# Building a strand interface against O-acetyl-ADP-ribose deacetylase

An exposed β-strand poses a double chemical problem: a partner must satisfy its backbone hydrogen bonds while fitting side chains against the surfaces on either side. On this bacterial O-acetyl-ADP-ribose deacetylase, the site is such a strand, flanked by helices bearing both nonpolar and charged groups. The binder is a 66-residue miniprotein.

Target: MIKELLADAQKNKAQNAISVWRGDITTLDCDAIVNAANSTLLGGGGVDGAIHNTAGPQLLEECKTLGGCTTGAAKITYGYNLPASYIIHTVGPIYNGKVEQRLELADCYKNSLDLARKHHLHSIAFPAISTGAYAYPVDEAARIALLTCTEWINANADYGMSVVLTCFNSGVYNAYQELVKKAQNGELD

Starting binder: MEILILILFIDEDDDDIVGAAFVFRDKDGNITVVDVDNDESKLEQLAKSNPDFRDFYERYKRRYRR

Modelled complex:
Amino acid sequence: MIKELLADAQKNKAQNAISVWRGDITTLDCDAIVNAANSTLLGGGGVDGAIHNTAGPQLLEECKTLGGCTTGAAKITYGYNLPASYIIHTVGPIYNGKVEQRLELADCYKNSLDLARKHHLHSIAFPAISTGAYAYPVDEAARIALLTCTEWINANADYGMSVVLTCFNSGVYNAYQELVKKAQNGELD
Amino acid sequence: MEILILILFIDEDDDDIVGAAFVFRDKDGNITVVDVDNDESKLEQLAKSNPDFRDFYERYKRRYRR
């Protein structure tokens, strides 16, 4: 089903969609997948480790040329052995409770989407940035992801972008479901 | 009223669509969200009164719901 949705989105570039999907981001055959990286861009655990392992050692060699990445920023590399054509590496905040981190996390999504558009890409998959070892609260991180992607699509509606919000677990998945219910009822803050 | 976004929920176990919502912008610029499974009568009303939405909604049903 998700594979068919991504293929349809590429055929129908004018159609905007957000798909909430629990699965392995490294299996997605989209234009880009997003890596929840650290500031060195030189690999790590979690989704970062899975992406590097699947892409193969050439990814690390390209990442060494990038000079790292600041929190909220994004950089693009080739996808190598991944089904996806490209990887967009972004660095989410390590949660500290400060309101400024909301903007840093939103910038991860916005800057990744801007970079995807700059490279003429029409499908992009995100992990739940900062919700693993970086400990960003799941409900707030999901809210930022959904609102930022929705706002970006609204501002770029004529471009056509298919976004996959990839959920590591049912907790993240359920957080998106509750957000859509709240939005329908006018209860989203 | 203008369609902005189709939001889809996909079940990993069945690899099937288990929920959907439409995000609209009305002529005043307000954003509204309509969950397909909880408000299908509202979507049918919108399809009746808006030819562009009707075309999109019929394509959605053919592709994903039959």

All structures and binding effects here are model predictions, and experiments might show otherwise. Each variant is made from, and compared with, the best design so far, called the template.

## 1. F9→Y

Binder F9, on the first strand, lies against target V20, Y173, Y176, Q177 and V180. With tyrosine here, the variant comes out behind in the prediction and cannot be placed reliably. The added hydroxyl may be hard to accommodate on this largely nonpolar patch.

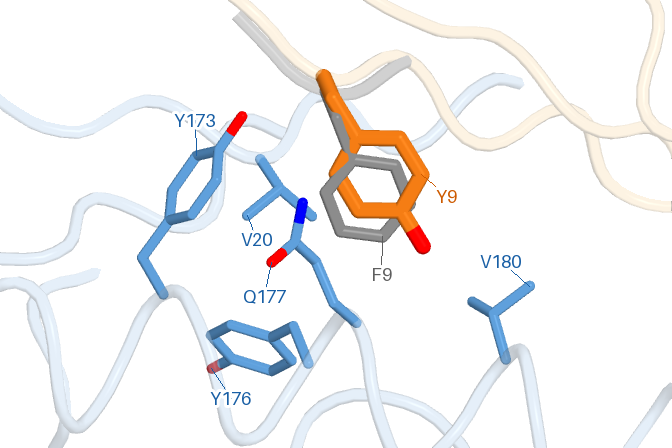
F9→Y near target V20, Y173 and V180, with the old side chain gray, the new one orange and target residues blue. In every panel, a dashed line is a polar contact in that particular model; only those that persist from model to model count as bonds in the text.

## 2. I5→D and V18→Y

Binder I5, on the first strand, touches target A17, I18, T150 and I153; binder V18, on the second, grazes target Y173. Computed binding goes down sharply, and no dependable arrangement emerges. Burying a carboxylate and adding a bulky ring could each be costly.

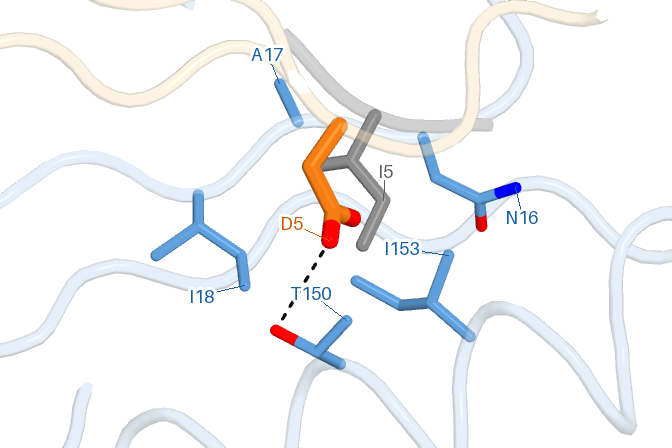
I5→D beside target A17, I18, T150 and I153.

## 3. L6→P and F9→I

Binder L6 makes backbone hydrogen bonds with target N16 and I18, while binder F9 covers the patch around target V20. The modelled interface improves, and this variant becomes the template.

Proline, lacking an amide hydrogen, gives up the N16 bond but keeps I18 and touches target A17. Isoleucine retains the patch except for Y176. The binder shifts, bringing its I7 against target I18 and L146. A better-seated strand may explain the gain, though neither substitution can be credited alone.

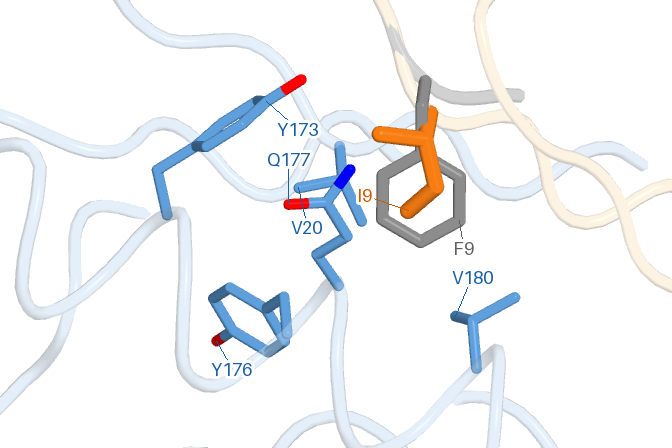
F9→I among target V20, Y173, Y176, Q177 and V180.

## 4. V18→I

Binder V18 now brushes target Y173 and Q177. The isoleucine variant scores below the template. Its contacts are just as marginal, so they do not explain the loss.

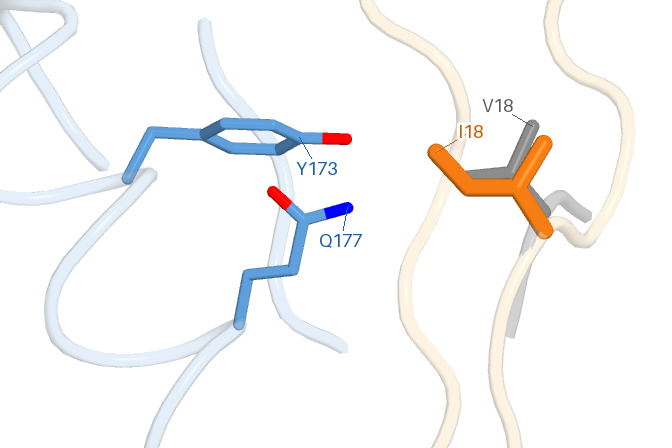
V18→I next to target Y173 and Q177.

## 5. L8→I and I10→K

Binder L8 and I10 pair with the target strand, their side chains touching target L5, and M1 and W21, respectively. Computed binding goes down, and the binder moves.

Backbone pairing survives, but I8 exchanges target L5 for A9 and S19. K10 keeps W21, leaves M1 and hydrogen-bonds to target A9, Q10 and N12. These polar bonds apparently do not repay the disturbed nonpolar packing.

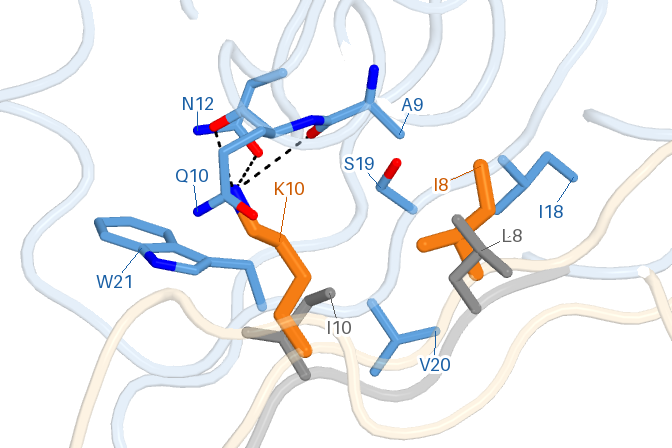
L8→I and I10→K near target A9, Q10, N12, S19 and W21.

## 6. I10→V and V33→A

Binder I10 rests on target M1 and W21; binder V33, on the third strand, meets target A183 and G186. The modelled interface deteriorates. V10 keeps the same partners, while A33 loses G186. Either shortened side chain may bury less nonpolar surface.

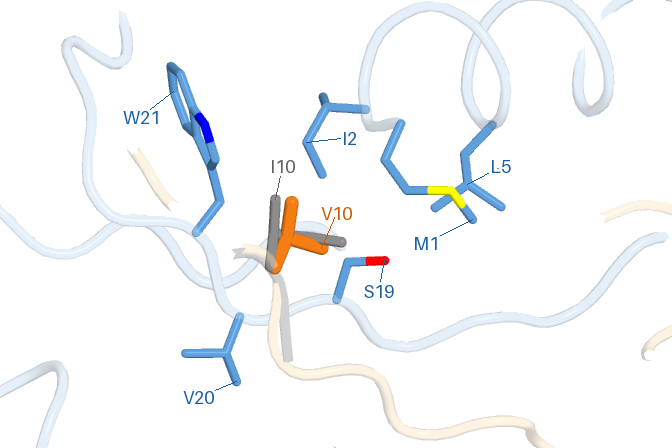
I10→V beside target M1, I2, L5 and W21.

## 7. E12→G and D15→F

In the loop after the first strand, binder E12 forms a salt bridge with target R22, touches Y173 and hydrogen-bonds to S170. Binder D15 bonds to the backbone of target M1 and I2. The variant falls far behind in the prediction, with its placement uncertain. Removing both carboxylates plausibly unmoors the loop.

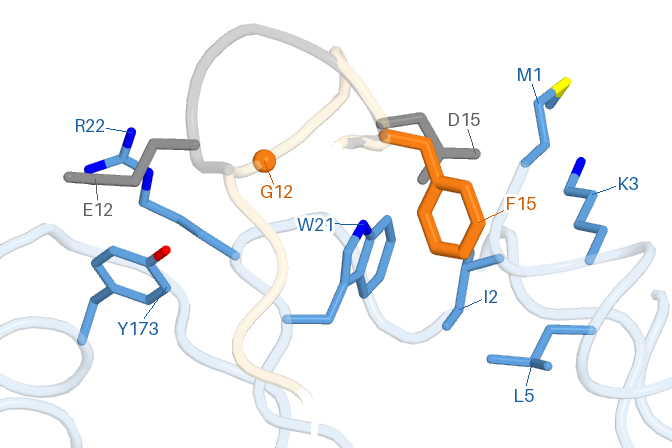
E12→G and D15→F near target M1, I2, R22 and Y173.

## 8. E12→R and I17→G

Binder E12 offers its negative charge to target R22, and binder I17, in the same loop, touches target M1. This variant scores far below the template and has no trustworthy docking. Arginine could repel R22, while glycine removes a nonpolar contact and may loosen the loop.

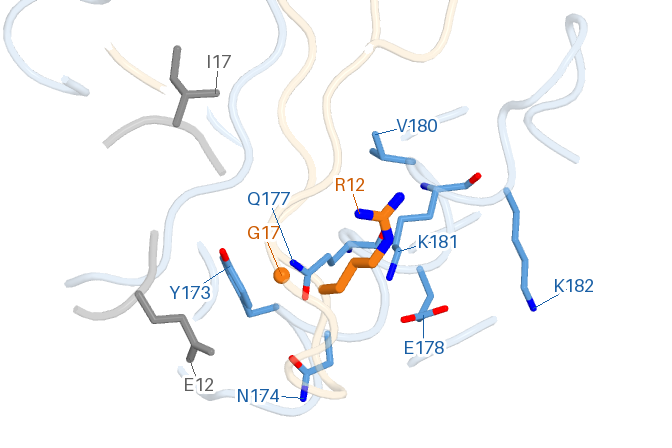
E12→R and I17→G, with the variant laid onto the template's pose, and target Y173, Q177, V180 and K181 drawn.

## 9. I9→Y

Binder I9 sits against target V20, Y173, Q177 and V180. Computed binding drops steeply, and the model cannot settle the complex. Tyrosine has now lost to both phenylalanine and isoleucine, suggesting that its length or polar tip suits this patch poorly.

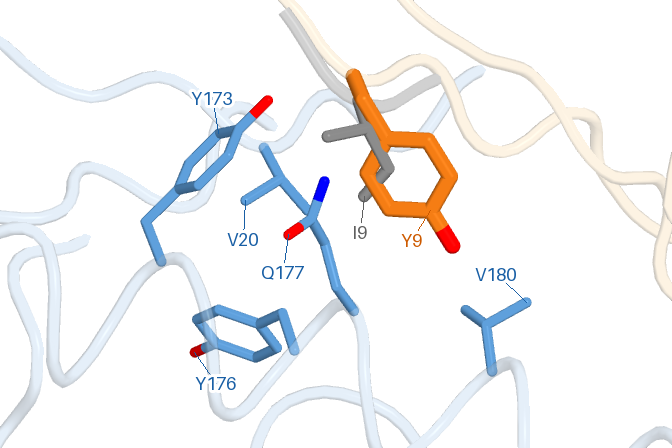
I9→Y among target V20, Y173, Q177 and V180.

## 10. I5→A

Binder I5 contacts target A17, I18, T150 and I153. The alanine variant comes out ahead in the prediction and becomes the template.

A5 touches only target N16 and I153. Farther along, binder I10 gains target L5, and binder D14 bonds to the backbone of target M1 as D15 loses some of its contacts. A smaller side chain may let the strand settle more comfortably.

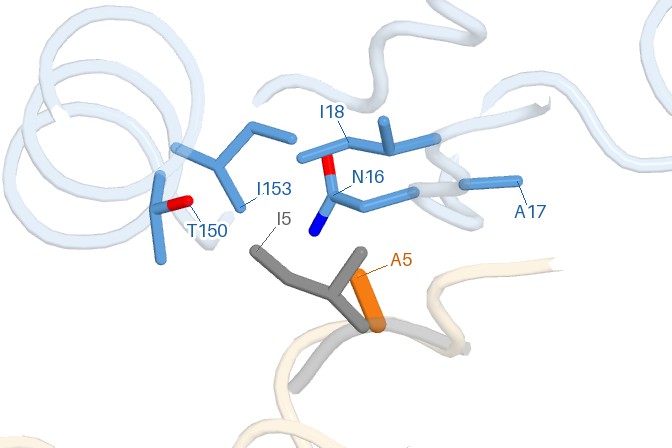
I5→A beside target N16, A17, I18, T150 and I153.

## 11. L8→I and I10→K

These substitutions are now made in the A5 template, where binder L8 touches target L5 and binder I10 touches target M1, L5 and W21. The modelled interface deteriorates greatly, and the binder adopts a different position.

I8 keeps target L5, but K10 abandons M1 and L5 for hydrogen bonds to target A9, Q10 and N12. Lysine may be drawing the strand out of place, although its effect is not isolated.

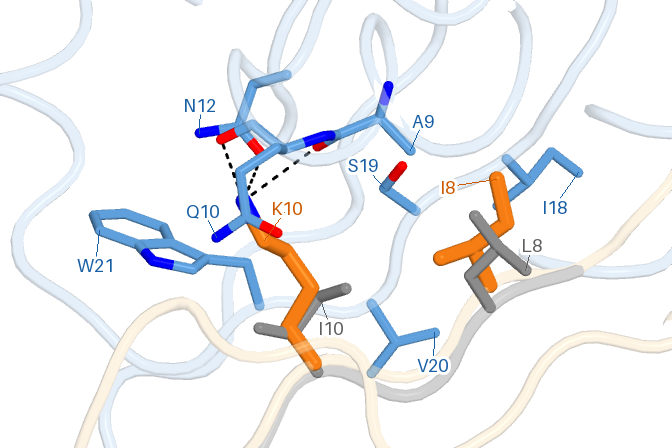
L8→I and I10→K near target A9, Q10, N12 and W21.

## 12. P6→V and L8→V

Binder P6 touches target A17 and pairs with I18; binder L8 reaches target L5. The variant scores below the template.

V6 restores the backbone bond to target N16, but V8 meets S19 instead of L5. Binder A5 and I7 also lose target I153 and L146, respectively. The lost packing seems to outweigh the recovered bond.

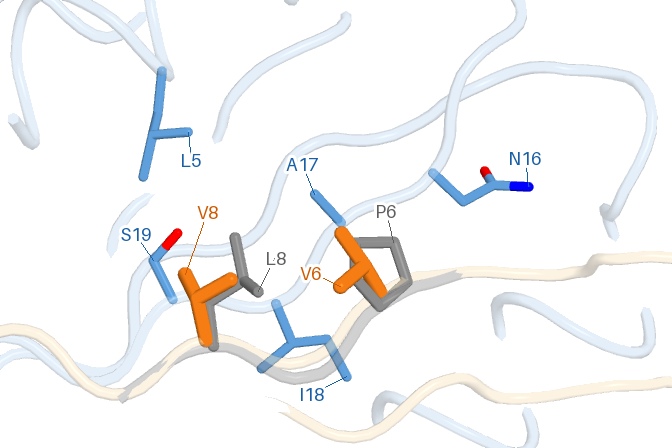
P6→V and L8→V beside target L5, N16, A17, I18 and S19.

## 13. V18→L

Binder V18 makes only glancing contact with target Y173. With leucine, computed binding goes down markedly. L18 merely skims target Y173 and Q177, and binder A5 loses target I153. These small changes hardly explain the drop; valine may better support the binder's own sheet.

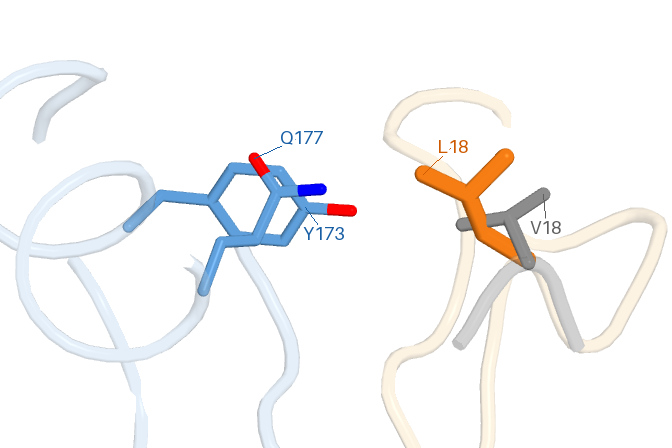
V18→L next to target Y173 and Q177.

## 14. P6→F and R59→N

Binder P6 lies on target A17, while binder R59, in the second helix, grazes target Q15. The variant comes out behind in the prediction.

F6 adds contact with target Q15 and a backbone bond to N16; N59 has no stable partner. As with V6, packing against target I153 by A5 and against L146 by I7 disappears, hinting that proline helps position the strand.

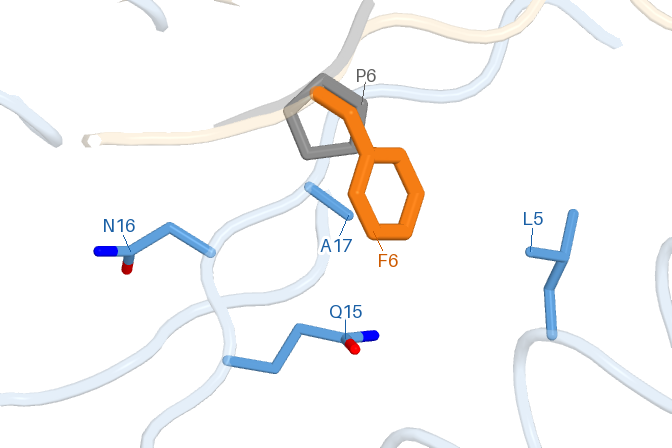
P6→F near target Q15, N16 and A17.

## 15. E12→F and V23→I

Binder E12 holds the salt bridge to target R22, and binder V23, on the second strand, lightly touches target T150. The variant scores far below the template.

F12 still contacts target R22 and Y173 but cannot pair charges. I23 meets T150 more fully, while binder A5 and I7 lose target I153 and L146. The missing salt bridge is a likely contributor, though isoleucine may share responsibility.

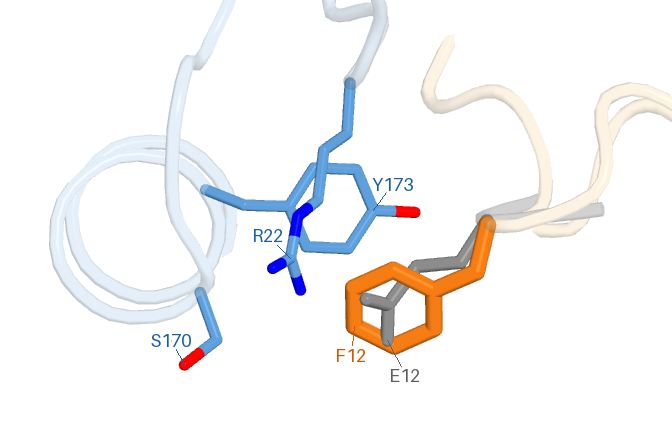
E12→F beside target R22, S170 and Y173.

## 16. D35→S and R59→E

Binder D35, on the third strand, has no lasting target contact, and binder R59 only brushes target Q15. The modelled interface improves, and both substitutions are kept.

S35 hydrogen-bonds to the backbone of target V180 and K181 and touches A183; nearby, binder D37 and N38 gain target K181 and A183. Unlike aspartate, serine can donate a hydrogen bond to carbonyls exposed at a helix end. E59 makes no steady contact, but its contribution cannot be excluded.

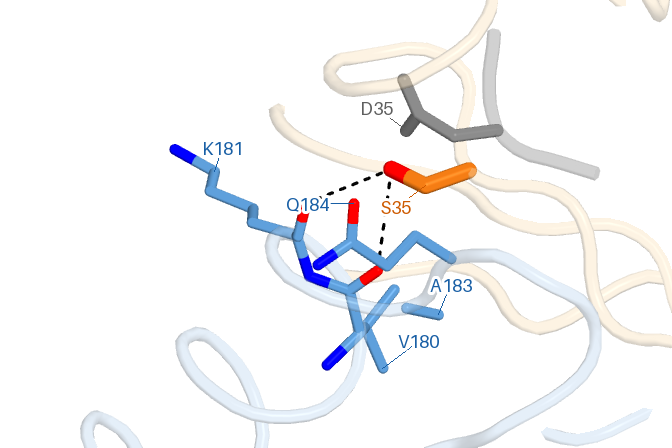
D35→S beside target V180, K181, A183 and Q184.

## The resulting design

Variant 16 is the best overall, carrying I5→A, L6→P, F9→I, D35→S and R59→E. It comes out far ahead of the starting binder in the prediction, with a confidently modelled interface.

Final binder: MEILAPILIIDEDDDDIVGAAFVFRDKDGNITVVSVDNDESKLEQLAKSNPDFRDFYEEYKRRYRR

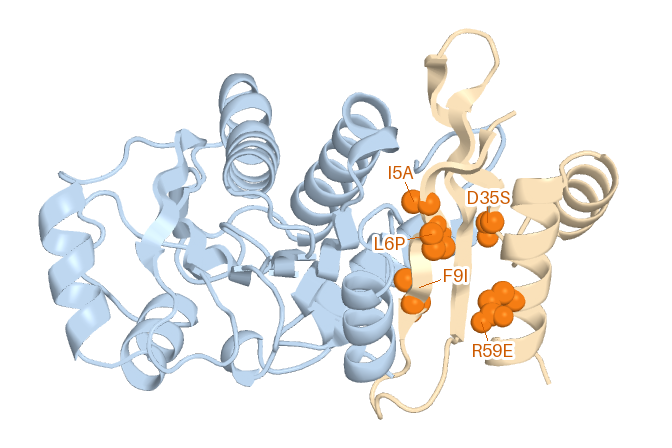
The final complex, with the target pale blue, the binder pale orange and side chains that differ from the start as orange spheres.

## What the target wants

The predictions favor a binder strand whose positions 6, 8 and 10 pair with the backbone of target I18 and V20. Its side chains are nonpolar and carefully sized: alanine at 5 by target I153, proline at 6 by A17, isoleucine at 7 by L146, leucine at 8 by L5, isoleucine at 9 by V20 and V180, and isoleucine at 10 by M1 and W21.

Around this core, they favor glutamate at binder position 12 facing target R22, an acidic loop near the target's N-terminus, and a small hydrogen-bond donor at 35 facing the end of the last helix. Many of these preferences rest on paired substitutions and remain tentative.

The clearest things to avoid are tyrosine at 9 and enlarging valine at 18. Variants that put a charge at 5 or 10, or remove the carboxylate at 12, also fare poorly in the model. An added hydrogen bond seems worthwhile only when the strand's nonpolar packing survives.